# Mutating a minibinder against a DUF3572 protein

The target is a DUF3572 domain-containing protein from Rhodospirillales, possibly a single domain of it: MGVTAKQGSAPQGGAATQAEIVALRALAWLMSDEDRALRFLTASGCDATSLRRRANDPLLLGSVLDVIMEDEASLIEFSAWADLEPAAAARARRLLPGAWSESQLP

The starting design is a helical minibinder of 85 residues: NEEEEVIKKLADEMAEEIKKVFGPESSKEFLKAMKNAKSKKEAKKVLKKYEKEIAKKINKNSPDKIEVIAEMLIILFELKEALKQ

The two are predicted to dock like this:
Amino acid sequence: MGVTAKQGSAPQGGAATQAEIVALRALAWLMSDEDRALRFLTASGCDATSLRRRANDPLLLGSVLDVIMEDEASLIEFSAWADLEPAAAARARRLLPGAWSESQLP
Amino acid sequence: NEEEEVIKKLADEMAEEIKKVFGPESSKEFLKAMKNAKSKKEAKKVLKKYEKEIAKKINKNSPDKIEVIAEMLIILFELKEALKQ
């Protein structure tokens, strides 16, 4: 029990983390508009049935935030809709699996 | 009518999720409205009404409902796609 700073990847009995909740809100925001939903499904390569099955998968939830953060207008719109600072999406993304490693050069 | 069977199955699945968030009376009203719709255009209006009701709840949800709401929105998308056929 020596590591206290990084416990976000450990399972915690099924309760959604704060980061997962932000990503679920992002998923709901994407799916609440038909054009946004279609663009997301196309970009992610998912169909709606598989998306429904994976909606609580942290890897999928991370990719939802990736899609939103790729487009600044989308990030601003989602953040305003969710009453969140835009930085909250980036923080949530870092706590979900699949985040890009900072050790690689640009 | 395989399209009609898909729509019926999706409507049943949507009704189950509606029950979890809006209660059993809303679930029954949704199924009744979908069954009584005389055209795909009328069915789409029913979906749009529920889209609007979900939107009212989506911004104020506790964490324990957001998964169900996301599922409902995905099923709504599937229903809209099925009604385009």

The site is largely helical. Target L24, L27, A28, M31, A37, L41, A48 and L51 form a nonpolar surface, accompanied by charged R25, E34 and R52. The binder lays its fourth helix along this surface, while its first helix reaches target R52 and its third reaches target W81.

All structures and outcomes here are computed, not measured, with each effect judged by comparing predicted interfaces. Every round mutates the running best, initially the starting design, and is compared with it.

## Round 1: E13→A and F77→M

This pair is predicted to impair binding. Binder E13, in the first helix, forms a salt bridge with target R52 that alanine cannot replace. In the fourth helix, F77 rests against target M31, E34, A37, L41 and A48, whereas methionine keeps only M31, A37 and A48. Either loss could be responsible, and the starting design stays.

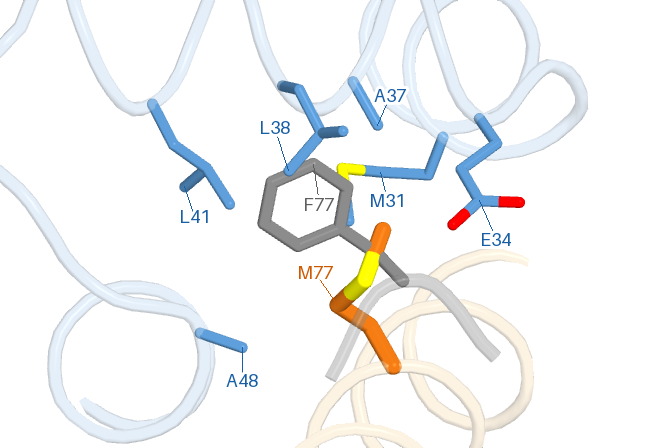
F77→M near target M31, A37, L41 and A48, with the old side chain gray, the new one orange and target residues blue. Each close-up shows one of several predicted models, with close polar atoms joined by dashes; the text counts only contacts that most of the models share.

## Round 2: F77→L and E78→A

The modelled interaction gets much weaker. Leucine only grazes the target patch that the phenylalanine ring covers. Next door, binder E78 lies against target A48, hydrogen-bonds to T49 and forms a salt bridge with R52; alanine retains just a faint touch on A48. Nonpolar packing and polar bonds disappear together, so their costs cannot be separated.

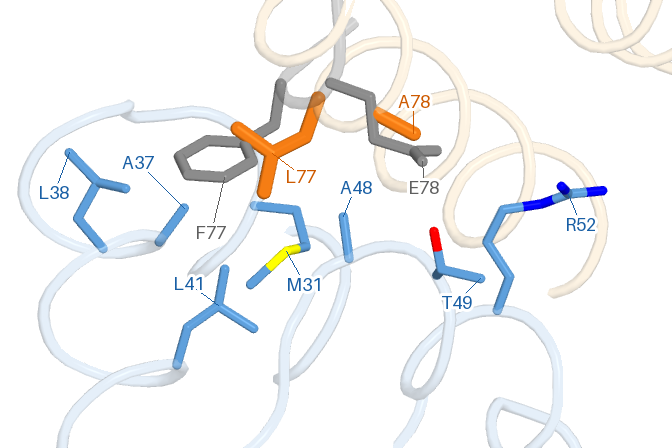
F77→L and E78→A beside target M31, L41, A48, T49 and R52.

## Round 3: I74→T and F77→S

These mutations are predicted to be severely damaging. Binder I74 normally nestles among target M31, A48, L51 and R52, one helical turn from F77. The variant cannot be placed reliably, so its contacts are unknown. Plausibly, two small hydroxyl-bearing side chains bury too little nonpolar surface to hold the helix down.

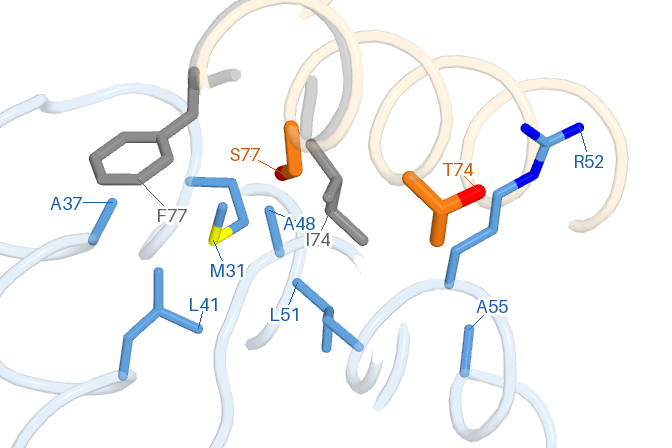
I74→T and F77→S with target M31, L41, A48, L51 and R52.

## Round 4: I58→E and E81→P

Predicted binding is greatly impaired, and again no dependable arrangement emerges. Binder I58, in the third helix, leans on target W81, an aromatic surface poorly suited to a carboxylate. Replacing binder E81 removes a like charge near target E34, but proline lacks the backbone NH needed for helical hydrogen bonding and may distort the fourth helix's end. Either could explain the result.

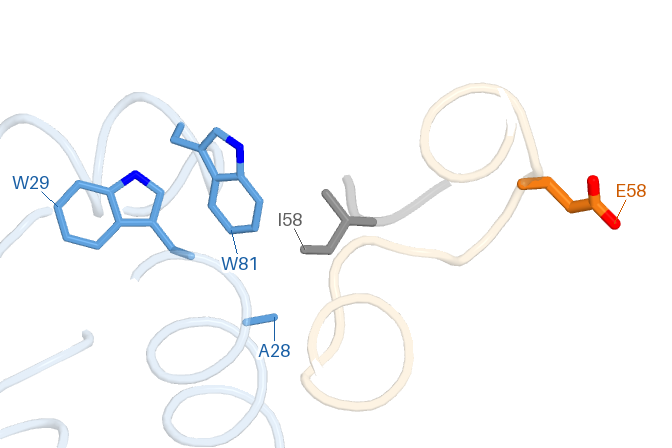
I58→E near target A28, W29 and W81, with the variant overlaid on the earlier design's pose.

## Round 5: N59→Y and K80→H

Here the modelled interaction weakens sharply. The binder's loop residue N59 brushes target R25 and W81, while tyrosine finds no lasting partner. Position 80 has none before or after. The binder also settles differently, losing the contact of its I58 with target W81 and the salt bridge from its K84 to target E34. The contacts do not reveal which mutation moves it.

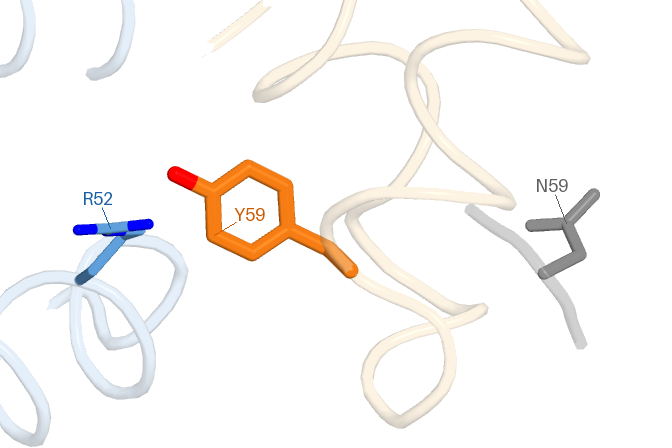
N59→Y and target R52, with the old binder superimposed on the new pose.

## Round 6: I66→L and F77→A

The combination is predicted to be highly damaging. Binder I66 meets target L24 and R25, but leucine keeps only R25. Alanine at 77 scarcely reaches target M31 and A48, presumably leaving the ring's space empty. Binder E78 gains contact with target T49, while binder E81 and K84 both lose their proximity to target E34, suggesting that the helix end moves.

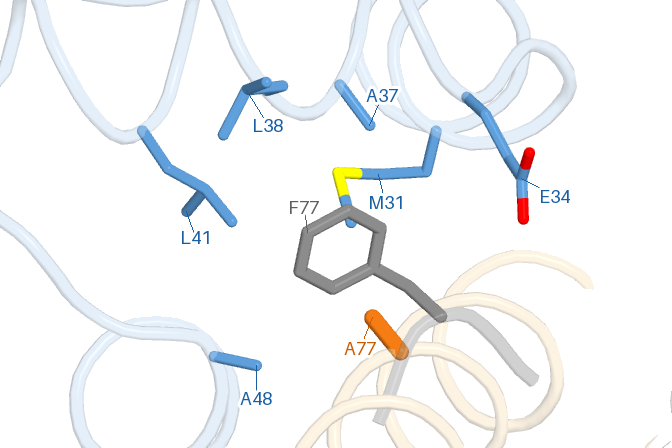
F77→A amid target M31, E34, A37, L38, L41 and A48.

## Round 7: K60→T and K84→R

The modelled interaction gets stronger. Binder loop position 60 has no persistent partner as either lysine or threonine. Near the C-terminus, R84 preserves the salt bridge that K84 makes with target E34. Arginine's guanidinium group can pair well with a carboxylate, but the unchanged contacts do not explain the gain. Both mutations enter the running best.

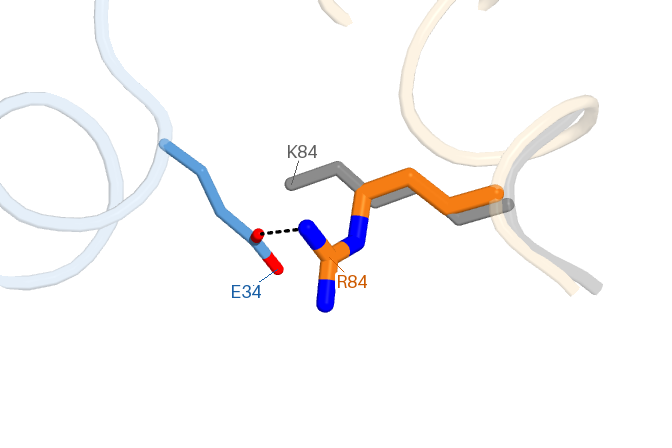
K84→R beside target E34, with the old binder superimposed on the new pose.

## Round 8: P63→N and I74→E

This variant is predicted to impair binding severely. Binder P63, early in the fourth helix, has no stable contact in the running best, and asparagine reaches target I21. Glutamate at 74 stays against target M31, L51 and R52 but loses A48. Binder F77 and E78 also gain contacts, with target E34 and the T49 backbone respectively. The likely cost is burying a charge in nonpolar surroundings, although I74→E is not tested alone.

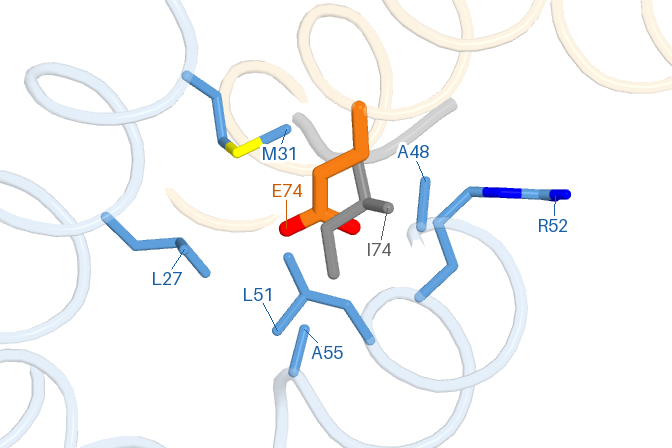
I74→E among target L27, M31, A48, L51 and R52.

## Round 9: E51→L and I66→M

The pair is predicted to be tolerated, with little change. In the binder's third helix, leucine at 51 settles against target S32, which glutamate only skims. Methionine at 66 keeps target L24 and adds R25. Binder I58 and T60 gain backbone hydrogen bonds to R25, and binder P63 meets target T17. These additions bring no clear advantage, so neither mutation is kept.

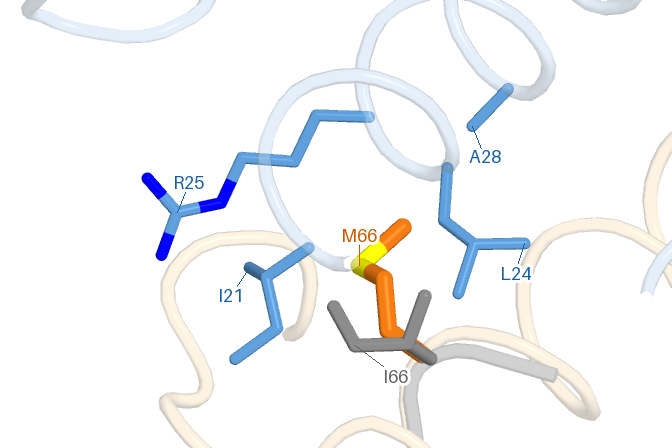
I66→M near target I21, L24, R25 and A28, with the old binder superimposed on the new pose.

## Round 10: I58→A and A70→R

The modelled interaction becomes far weaker. Binder I58 lightly touches target R25 and A28, and alanine retains only A28. Binder A70 sits just off target L24 and L27; arginine presses against L24 and A55 and hydrogen-bonds to N56 and the A55 backbone.

Binder E71 gains a salt bridge to target R52, but binder E67 loses target N56 and F77 loses target L38. A long side chain at 70 may disturb the helix's seating, though trimming I58 could also contribute.

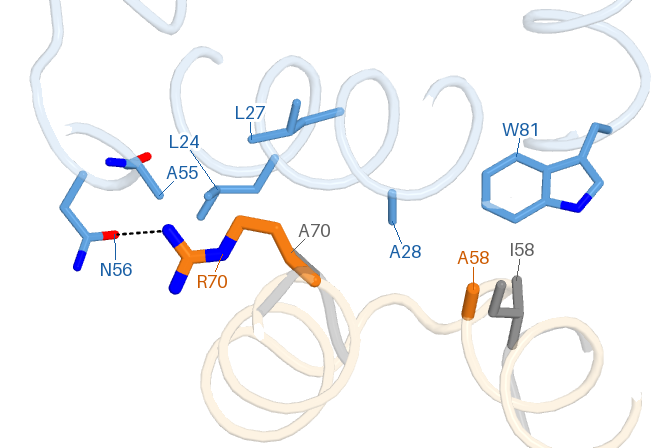
A70→R and I58→A near target L24, L27, A28, A55, N56 and W81, with the old binder superimposed on the new pose.

## Round 11: E71→F and E78→K

A large impairment of binding is predicted. Phenylalanine at binder position 71 makes fuller contact with target R52 and A55 than glutamate does. Lysine at 78 keeps target A48 and the hydrogen bond to T49, but puts a positive charge where the salt bridge to R52 was. Binder E17 picks up R52 as E13 lets go, and F77 loses target L38. Charge reversal beside the arginine is a plausible cause.

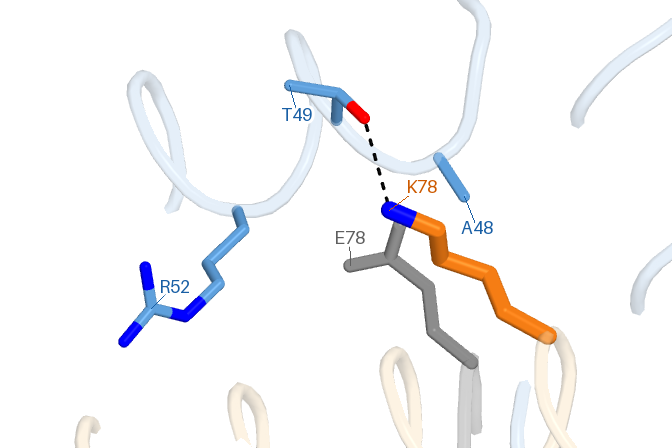
E78→K beside target A48, T49 and R52.

## Round 12: E13→S and E78→P

The mutations are predicted to be very damaging. Serine at 13 still hydrogen-bonds to target R52, and proline at 78 still contacts target A48. However, both salt bridges to R52 vanish, along with the hydrogen bond to T49. Binder I74 also trades target A48 for L27. Lost charge pairing and a proline within the helix may both contribute.

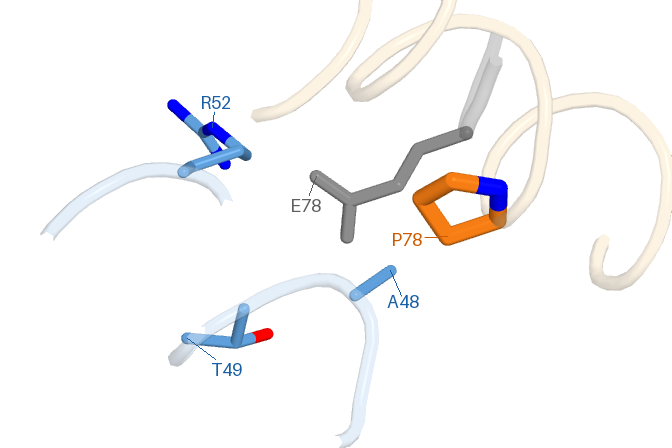
E78→P with target A48, T49 and R52.

## Round 13: L10→V and F77→L

The modelled interaction gets weaker. Binder L10, in the first helix, gives up a marginal contact with target R52 on becoming valine. Leucine at 77 keeps target L38 and A48 but loses M31, A37 and L41. Like the earlier substitutions here, this suggests that the patch needs a broad ring, though valine could also alter the binder's own packing.

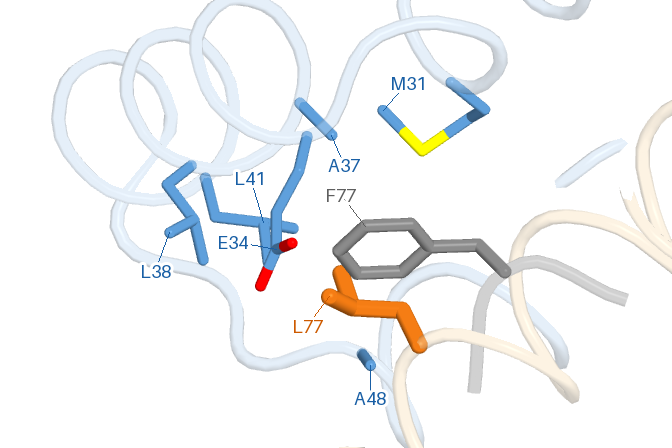
F77→L amid target M31, A37, L38, L41 and A48.

## Round 14: P63→K and E67→L

This pair is predicted to improve binding. Where binder P63 has no lasting contact, lysine lies along target T17, E20 and I21 and forms a salt bridge with E20. Binder E67 contacts target N56; leucine keeps that contact and adds L24 and A55. Both substitutions look chemically well matched, one pairing a charge and the other covering nonpolar surface, but their shares are unknown. Both join the running best.

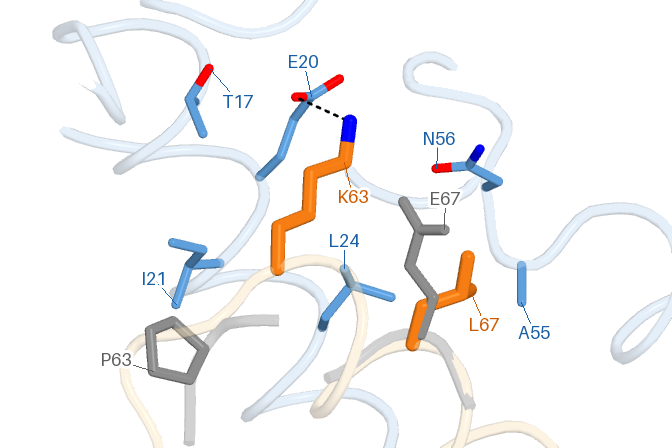
P63→K and E67→L near target T17, E20, I21, L24, A55 and N56, with the old binder superimposed on the new pose.

## Round 15: Y50→F and I75→N

Predicted binding suffers greatly, and the variant has no trustworthy placement on the target. Binder Y50, in the third helix, has no regular target partner, so losing its hydroxyl would presumably act within the binder. Binder I75 lies against target R52. Asparagine offers less nonpolar surface and is less favorable in a helix, so it might weaken both that contact and the fold.

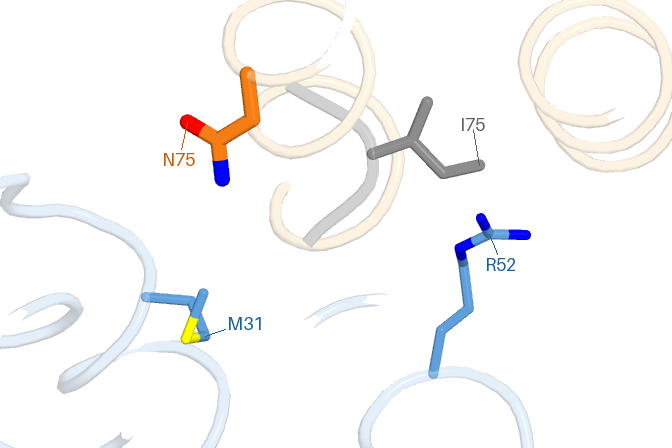
I75→N near target M31 and R52, with the variant overlaid on the earlier design's pose.

## Round 16: K44→R and I75→N

The modelled interaction is much weaker. Position 44, in the binder's third helix, stays clear of the target with either side chain, while N75 loses isoleucine's contact with target R52. The binder repositions, breaking its E13 salt bridge to R52 and parting its I58 from target A28 and W81. Two large losses now share I75→N, making it the likelier cause.

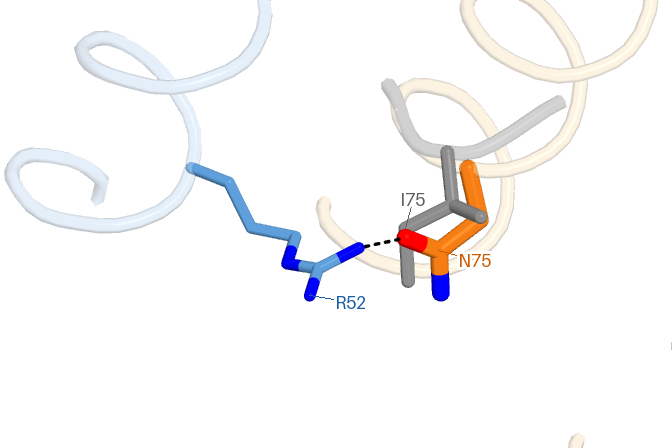
I75→N and target R52.

## Round 17: K44→R and E51→M

These substitutions are predicted to be tolerated, leaving the running best in place. Neither original residue has a consistent partner, but binder R44 forms a salt bridge with target E34 and binder M51 meets target S32. Binder K63 and I66 gain target L24 and I21 respectively, while binder T60's backbone replaces N59 in hydrogen-bonding to target R25. That K44→R is tolerated here further implicates I75→N in round 16.

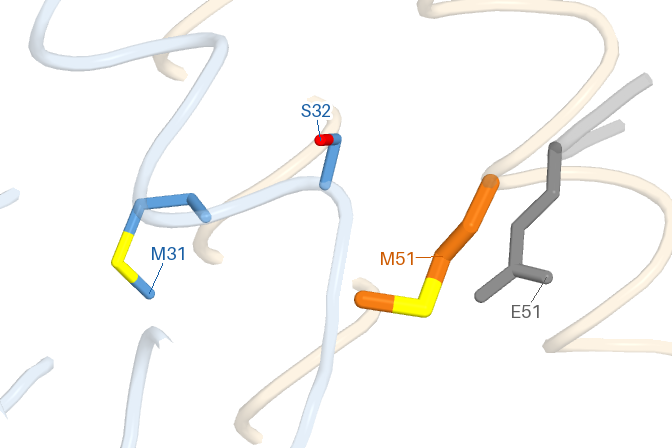
E51→M beside target M31 and S32.

## What the target wants from a binder

The overall best design comes from round 14 and carries K60→T, P63→K, E67→L and K84→R: NEEEEVIKKLADEMAEEIKKVFGPESSKEFLKAMKNAKSKKEAKKVLKKYEKEIAKKINTNSKDKILVIAEMLIILFELKEALRQ

Its modelled interaction is much stronger than the starting design's, and its interface is predicted with confidence.

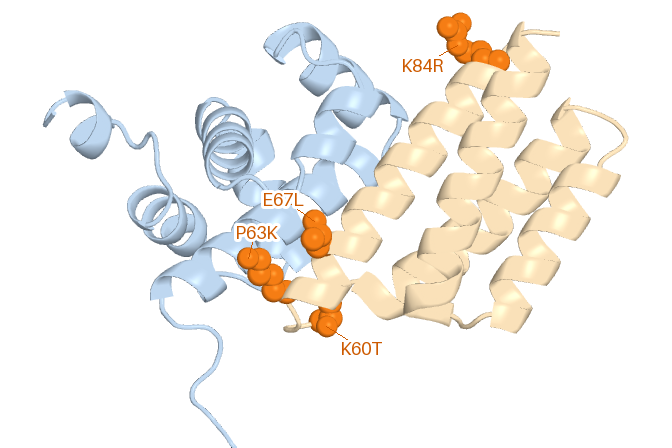
The final complex, with the target pale blue, the binder pale orange and side chains that differ from the start as orange spheres.

The predictions favor a fourth helix with a broad nonpolar face. Binder I74 and F77 cover the patch around target M31 and A48, apparently needing a branched hydrophobe and an aromatic ring respectively. L73 lies alongside, though it is never mutated. I66 and L67 cover target L24, a small A70 fits against L27, and the third helix's I58 meets target A28 and W81.

Around that face, the predictions favor complementary charges: binder E13 and E78 for target R52, with nonpolar I75 beside it, and K63 for target E20. R84 arrives in an advantageous pair, but its salt bridge to target E34 is not among the final model's contacts.

They disfavor smaller or polar residues at 74, 75 and 77, bulk at 70, loss of the acid at 78, and proline late in the fourth helix. Extra contacts at 44, 51 and 66 bring no clear predicted gain. Since every round pairs two mutations, these preferences for individual positions remain inferences.